User: A leucine ringed by alanines stands out on a helical face of glutathione S-transferase, the target for this 66-residue minibinder.

Target sequence: MYTLYFAPTANGHKILIMLEALGVPYQIRRINLTKGEQHQPDFARLTPHEKIPLLVDHEQALTLPESAAILQYLAETHSRFLPSAGPERYAVLHWLAWQISSLGPMAGQNYHFIHQNGEDHQYARSRYQAQTEHLFNTVEKALAGREFICPAYSIADMAIYPWLRIHAQLNVDIRGLPHVADYLQRIAAREEVLAAYAKGAALDPLPPGRSQAGVAAS

Starting binder sequence: FDFDDDDDDFDDLFQFFLSMLELSGNSRNSPAGRALERLYELLKKAGVDSSQARRVLSDYYREFFS

Computed backbone of the complex, before any changes:
Amino acid sequence: MYTLYFAPTANGHKILIMLEALGVPYQIRRINLTKGEQHQPDFARLTPHEKIPLLVDHEQALTLPESAAILQYLAETHSRFLPSAGPERYAVLHWLAWQISSLGPMAGQNYHFIHQNGEDHQYARSRYQAQTEHLFNTVEKALAGREFICPAYSIADMAIYPWLRIHAQLNVDIRGLPHVADYLQRIAAREEVLAAYAKGAALDPLPPGRSQAGVAAS
Amino acid sequence: FDFDDDDDDFDDLFQFFLSMLELSGNSRNSPAGRALERLYELLKKAGVDSSQARRVLSDYYREFFS
Repeated sequence: MYTLYFAPTANGHKILIMLEALGVPYQIRRINLTKGEQHQPDFARLTPHEKIPLLVDHEQALTLPESAAILQYLAETHSRFLPSAGPERYAVLHWLAWQISSLGPMAGQNYHFIHQNGEDHQYARSRYQAQTEHLFNTVEKALAGREFICPAYSIADMAIYPWLRIHAQLNVDIRGLPHVADYLQRIAAREEVLAAYAKGAALDPLPPGRSQAGVAAS
Repeated sequence: FDFDDDDDDFDDLFQFFLSMLELSGNSRNSPAGRALERLYELLKKAGVDSSQARRVLSDYYREFFS
């Protein structure tokens, strides 16, 4: 039995996709980031990072932060979506590490500066835009001749897809990235992905607002 | 049928996006059409309101037709 502390961000959806793909029992505890609930004592006692997602495995008495660690833990625990050995395992782990070290951080900063008011942010906007476009092009090249990031659908796809999905909010034109465009359509049609985003929407009471849909939301 | 009823607005959203998909040359029975219908069913099961559904369906539409 798992409890997922969740907000409808790109990083949150990685884990919701994984749990749906595994078909295992889980409960969701929504954390309202706009209200600062991640800083409240009941949550802050669970993790030094005060961030979502956070997974609790009640059977193992494990409380685990960091989306990549959670994905790998679930994949190993259930023997799915990560090869157990050999070069194909490290291809998946390489892309997982790349997503959390490169794609996520650079795209997250790009999103932040796109939505900043003020002329004095021009350098940051240009820098992070160029970095984000480079990272999308890296995925474009990797997908040439492939259905998924690695030969089989894996936790690498679960980590990368939610960040590519928000390409419009990142000001990235994927019309010049046909492999990314095809990949997005292919992953978006998967049952576990449809279910994850439907559940995420149900847990996201939309104000007619702006910043709740902020960094890596959708 | 109440035009302002959330269930009626929700069904109208589905028909709108299905119509847009068909205008783009995709049938209801295509992979895109089946995924759209499945998403509609899952959104209803999850209990989202029409404004949340509009956002999810709009995001989905962009992924298939952007």

How do the two meet?

Advisor: That leucine is target L194, touched by R38, L39 and L42 from the binder's second helix and Y60 from its third. Around this nonpolar patch, binder R38, R55 and E63 form salt bridges with target E191, D204 and R165, respectively. The structures and binding outcomes here are all computed, with no measurements behind them.

User: Quick sanity check on the first trial, binder L42H: gain, loss, or wash?

Advisor: A predicted wash. Leucine rests against target L194 and A195. Histidine keeps those contacts and adds a hydrogen bond to E191, but binder R38 loses touch with L194, so the changes may cancel. The starting design remains the current lead.

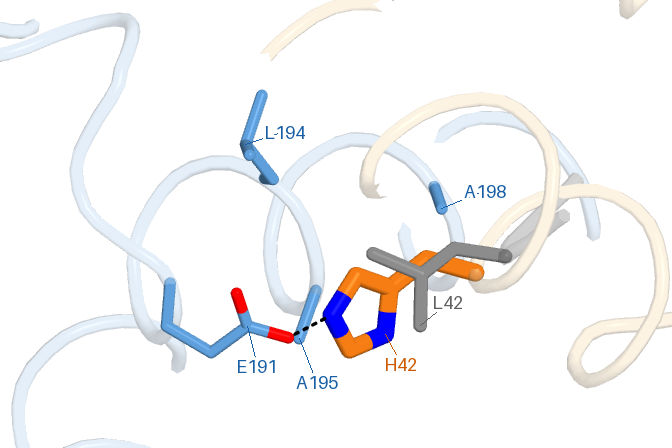
L42H beside target E191, L194, A195 and A198, with the old side chain gray, the new one orange and target residues blue. In every panel, a dashed line is a polar contact in that particular model; the text counts only contacts that most of the models share.

User: How does R38E change affinity for the target?

Advisor: It probably lowers it sharply. Arginine, on the second helix, pairs with target E191 and lies against L194. Glutamate would put a negative charge beside another, and repulsion may be why no reliable binding arrangement emerges. R38 stays.

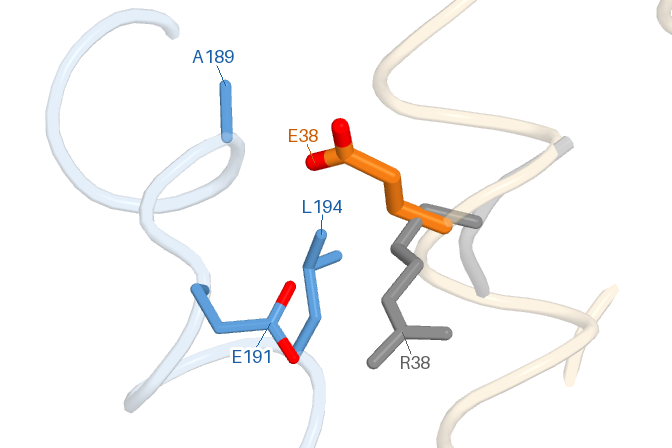
R38E laid onto the earlier design's pose, near target A189, E191 and L194.

User: Does Q52M make this a better binder?

Advisor: No, it is predicted to be no different. Glutamine, on the third helix, hydrogen-bonds to the backbone of target A201 and D204. Methionine nestles against the same residues, apparently making up for those bonds with nonpolar contact. The replacement is not kept.

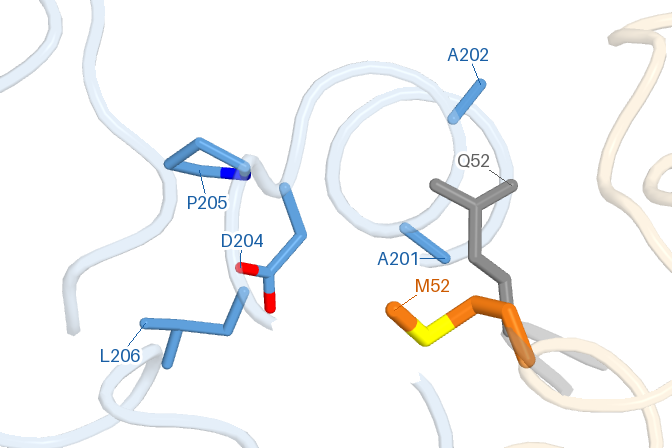
Q52M beside target A201, A202 and D204.

User: Characterise the effect of L43V on binding.

Advisor: Very unfavourable: predicted binding suffers badly. Leucine reaches from the second helix to target A198, while the valine variant has no dependable pose. Valine is shorter and less suited to helices, and either could matter. L43 remains.

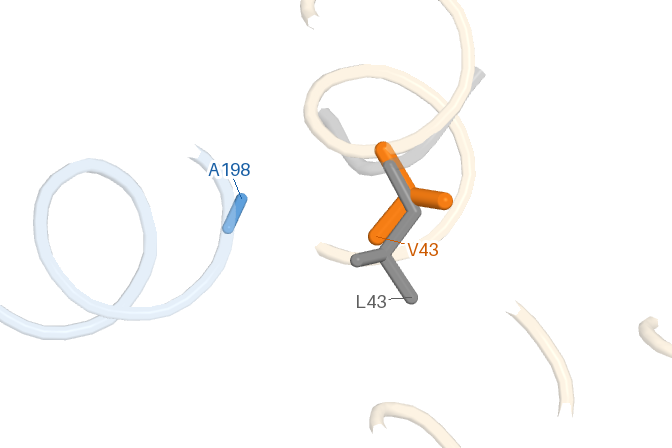
L43V near target A198.

User: Quick check on R38Y: gain, loss, or wash?

Advisor: A large predicted loss. Tyrosine could in principle cover target L194, but it cannot reproduce arginine's salt bridge to E191, and the complex becomes uncertain. Avoiding a negative charge seems insufficient here, so arginine stays.

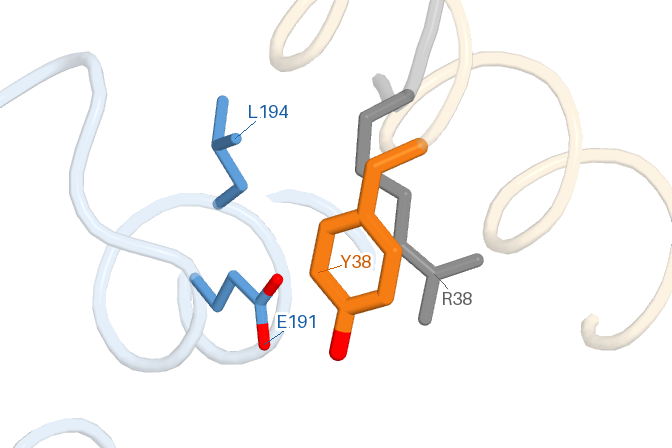
R38Y near target E191 and L194.

User: How does L42K change affinity?

Advisor: It probably lowers it. Lysine puts a charge where leucine covers target L194 and A195, and the variant cannot be placed with confidence. Burying that charge may cost more than nearby E191 can repay. The current lead is unchanged.

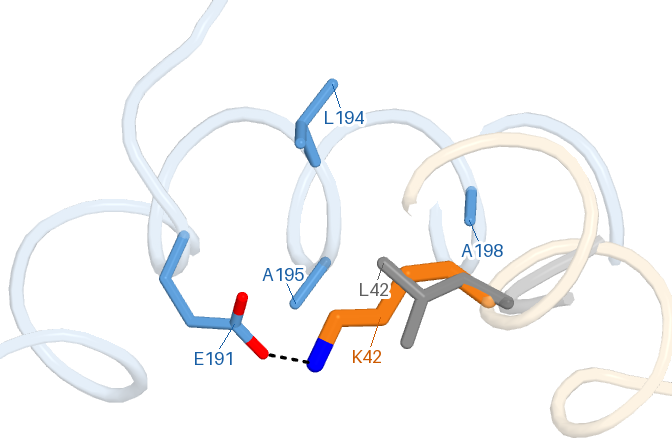
L42K near target E191, L194, A195 and A198.

User: Does A46H improve the binder?

Advisor: No, the prediction is about the same. Alanine, late in the second helix, only grazes target A198 and A202. Histidine settles against A198 and K199, and binder R55 picks up target S211. The extra contact brings no clear benefit and is not carried forward.

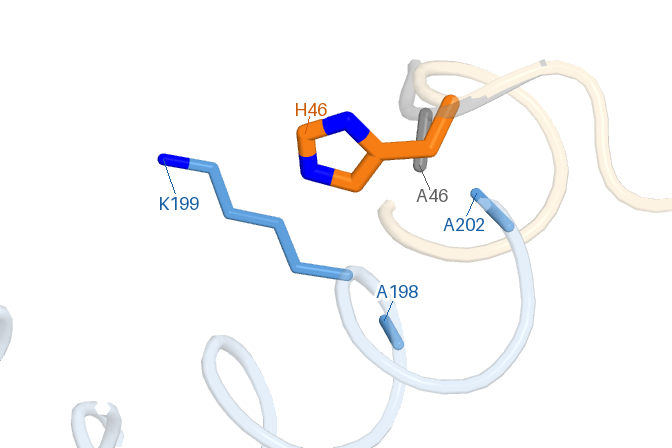
A46H beside target A198, K199 and A202.

User: Characterise the effect of R38W.

Advisor: Strongly unfavourable for predicted binding, with no trustworthy pose. Tryptophan offers ample surface for target L194 but no charge for E191. Like glutamate and tyrosine, it suggests that this position needs arginine's positive charge and flexible reach. R38 is retained.

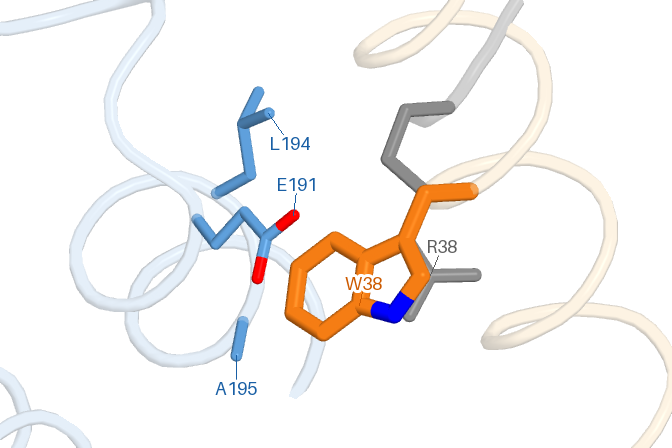
R38W near target E191, L194 and A195.

User: L42Q: gain, loss, or wash?

Advisor: A heavy predicted loss, and the binder's placement becomes doubtful. Glutamine is neutral, so charge alone cannot explain the results at this position. Leucine and histidine's flat ring may both cover target L194 and A195 better than a flexible, polar-tipped chain. L42 stays.

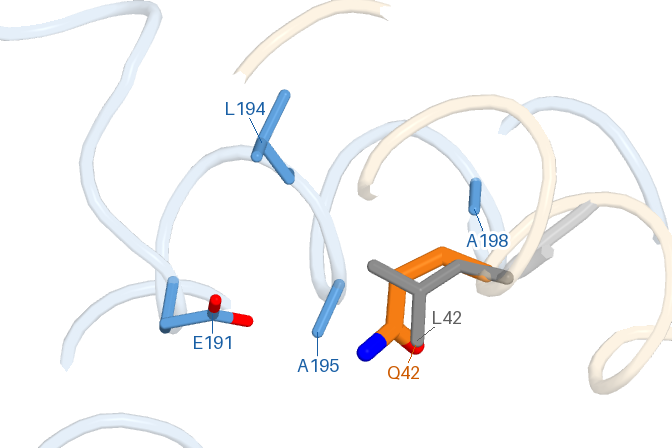
L42Q near target E191, L194, A195 and A198.

User: What does A46K do to affinity?

Advisor: It probably lowers it a great deal. Alanine's light touch on target A198 and A202 gives way to an unresolved arrangement. Since histidine fits, size alone is an unlikely cause, and repulsion from target K199 is plausible. The starting design is still the current lead.

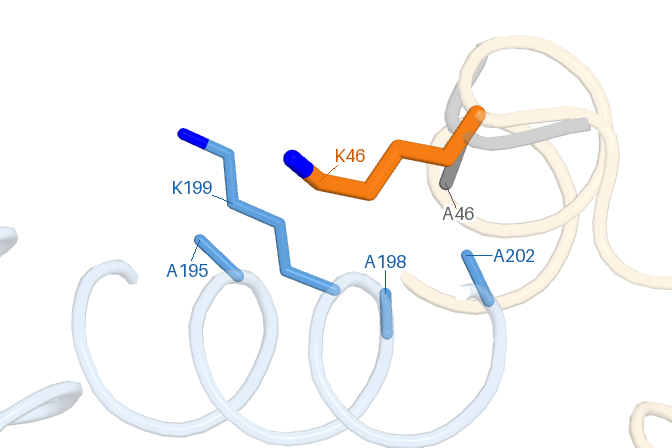
A46K laid onto the earlier design's pose, near target A198, K199 and A202.

User: Does E63I make it a better binder?

Advisor: Yes, a much better one by prediction. Glutamate, on the third helix, forms a salt bridge with target R165. Isoleucine gives that up but fits against R165, L184, Q185 and A188, keeping the backbone hydrogen bond to Q185. Binder Y60 gains contact with R165, while F64 loses its backbone bond to Q185. Covering this largely nonpolar surface seems worth more than the charge pair. This variant becomes the current lead.

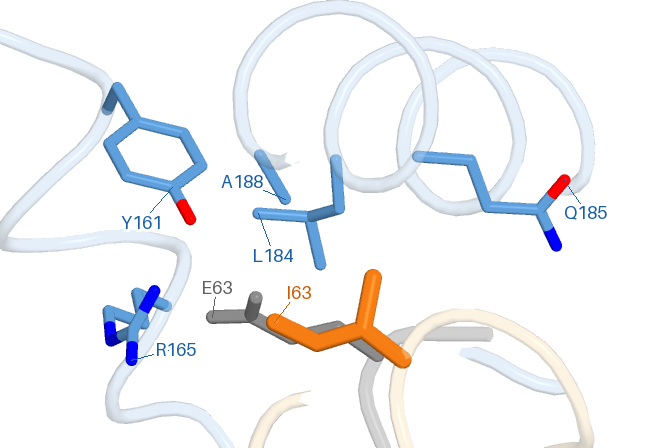
E63I beside target R165, L184, Q185 and A188.

User: Characterise the effect of V48A on that design.

Advisor: Favourable: predicted binding improves. Valine, in the loop between the second and third helices, touches target A201 and A202, whereas alanine touches only A202. Binder Q52 gains contact and a backbone hydrogen bond with A202, and V56 reaches target Y197, though Y60 leaves R165. The smaller side chain may let its neighbours settle closer. The current lead now carries E63I and V48A.

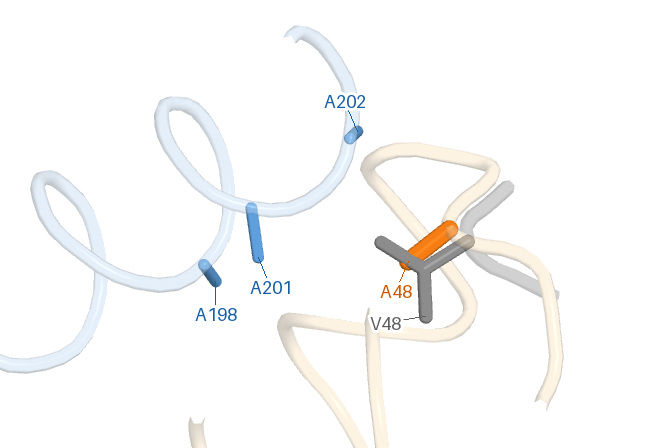
V48A beside target A198, A201 and A202.

User: Quick check on Y60L: gain, loss, or wash?

Advisor: A major predicted loss. Tyrosine spans target A188, L194 and Y197 in the middle of the interface, and with leucine no convincing pose is found. Leucine is nonpolar too, but probably cannot fill the space the aromatic ring occupies. Y60 stays.

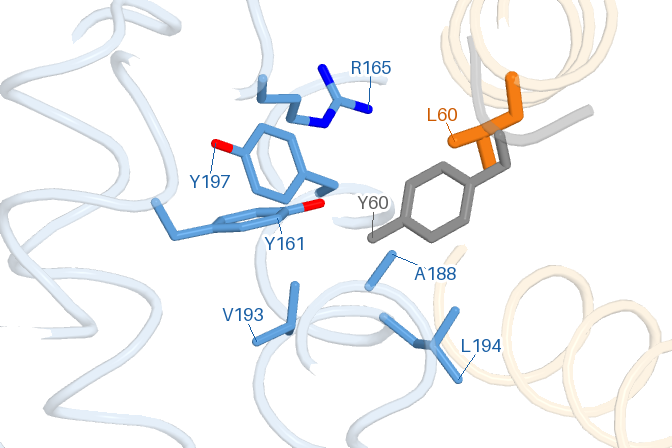
Y60L laid onto the earlier design's pose, near target A188, V193, L194 and Y197.

User: How does Q52G change affinity?

Advisor: It probably lowers it. In the current lead, glutamine lies against target A201 and A202 and hydrogen-bonds to their backbone and that of D204. Glycine merely brushes A201, although binder A48 now contacts it. Since methionine is tolerated in the starting design, the likely need is a side chain that fills this space; glycine may also loosen the helix. Q52 is kept.

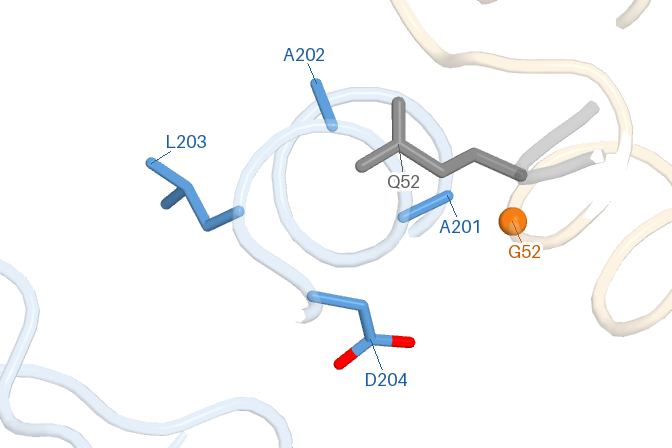
Q52G near target A201, A202 and D204.

User: Does A48L give a better binder?

Advisor: No, a far worse one in the prediction. Leucine adds target A201 to alanine's A202 contact, and binder I63 regains target R165. However, binder Q52 loses its close fit against A201 and A202, plus its hydrogen bond to A202. Alanine outperforms both valine and leucine, suggesting that bulk here crowds Q52 away. A48 remains.

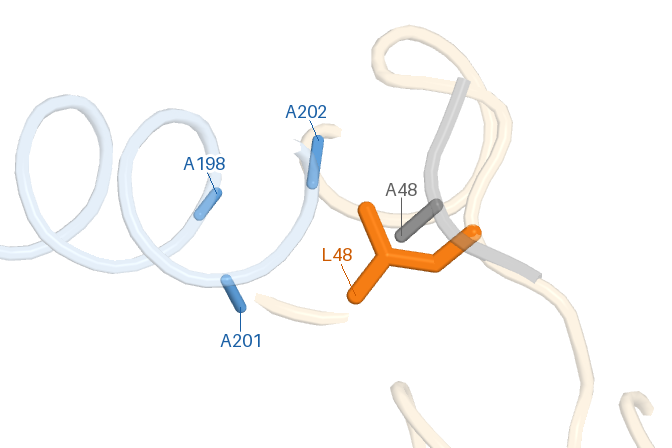
A48L beside target A198, A201 and A202.

User: Characterise the effect of S51Y.

Advisor: Neutral: predicted binding is essentially unaltered. Serine, early in the third helix, has no lasting contact with the target. Tyrosine reaches P208 in a target loop, but this may be too peripheral to matter. The current lead keeps serine.

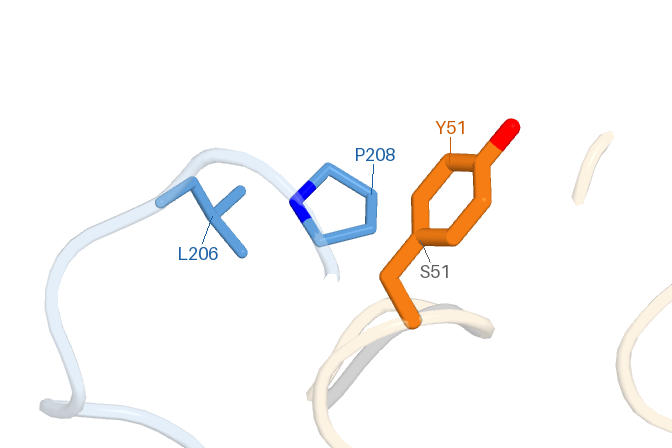
S51Y near target L206 and P208.

User: And F65I: gain, loss, or wash?

Advisor: A predicted gain. Neither phenylalanine nor isoleucine, at the end of the third helix, touches the target consistently, so the contacts do not explain it. F65I joins E63I and V48A in the current lead.

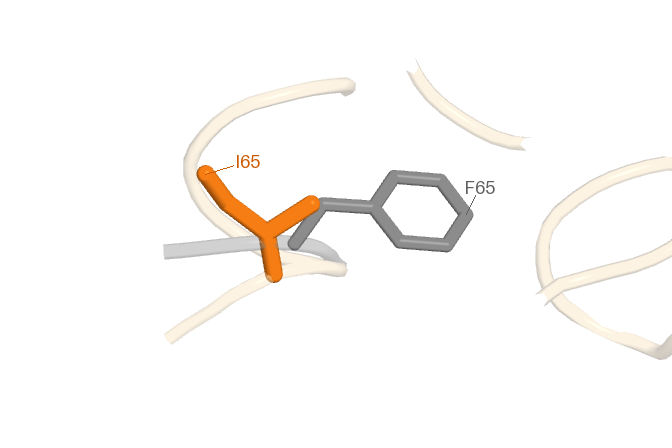
F65I, with no target residue close enough to be drawn.

User: How does D59A change affinity?

Advisor: It probably lowers it substantially. In the current lead, this third-helix aspartate forms a salt bridge with target R165, which alanine hardly reaches. Binder R38 gains closer contact with E191, but L39 loses target A198 and A46 loses target K199. With E63 already replaced, removing D59 probably leaves R165 without a charge partner. D59 stays.

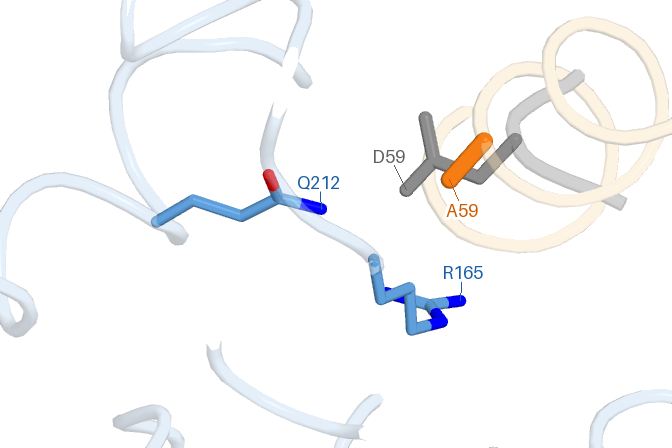
D59A near target R165 and Q212.

User: Which design comes out best overall?

Advisor: The one carrying V48A, E63I and F65I. It is predicted to bind far better than the start, and its interface is modelled with confidence.

Final binder sequence: FDFDDDDDDFDDLFQFFLSMLELSGNSRNSPAGRALERLYELLKKAGADSSQARRVLSDYYRIFIS

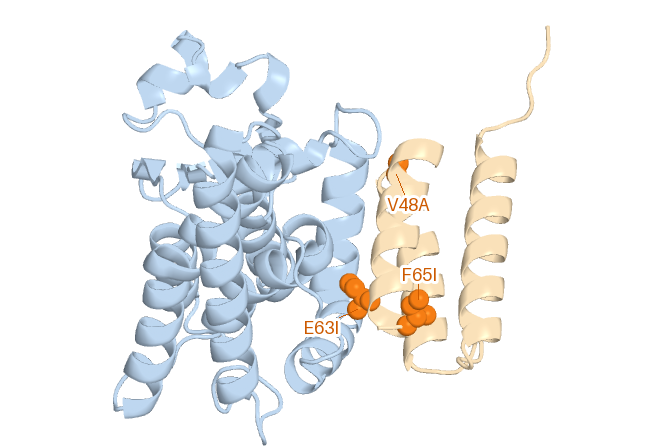
The whole final complex, with the target pale blue, the binder pale orange and the side chains that differ from the start as orange spheres.

User: What does this target want from a binder?

Advisor: The predictions favour a close-fitting nonpolar centre. Binder L39, L42 and L43 cover target L194, A195 and A198, while aromatic Y60 spans A188, L194 and Y197. Isoleucine at binder position 63 extends that cover to target L184, Q185 and A188, with F64 alongside on Q185 and A189.

Around the centre, they favour complementary charges: binder R38 for target E191 and D59 for target R165. Binder R55 also pairs with D204, though no trial tests it. Near target A201 and A202, they favour a small residue at binder position 48 and a long side chain such as glutamine at 52. Isoleucine is preferred to phenylalanine at 65, for reasons that remain unclear.

On the binder, the predictions argue against shrinking L43, Q52 or Y60, removing the charge of R38 or D59, enlarging A48, or placing lysine or glutamine at 42 or lysine at 46. Extra contact at the rim, as with histidine at 46 or tyrosine at 51, is tolerated but brings no predicted gain.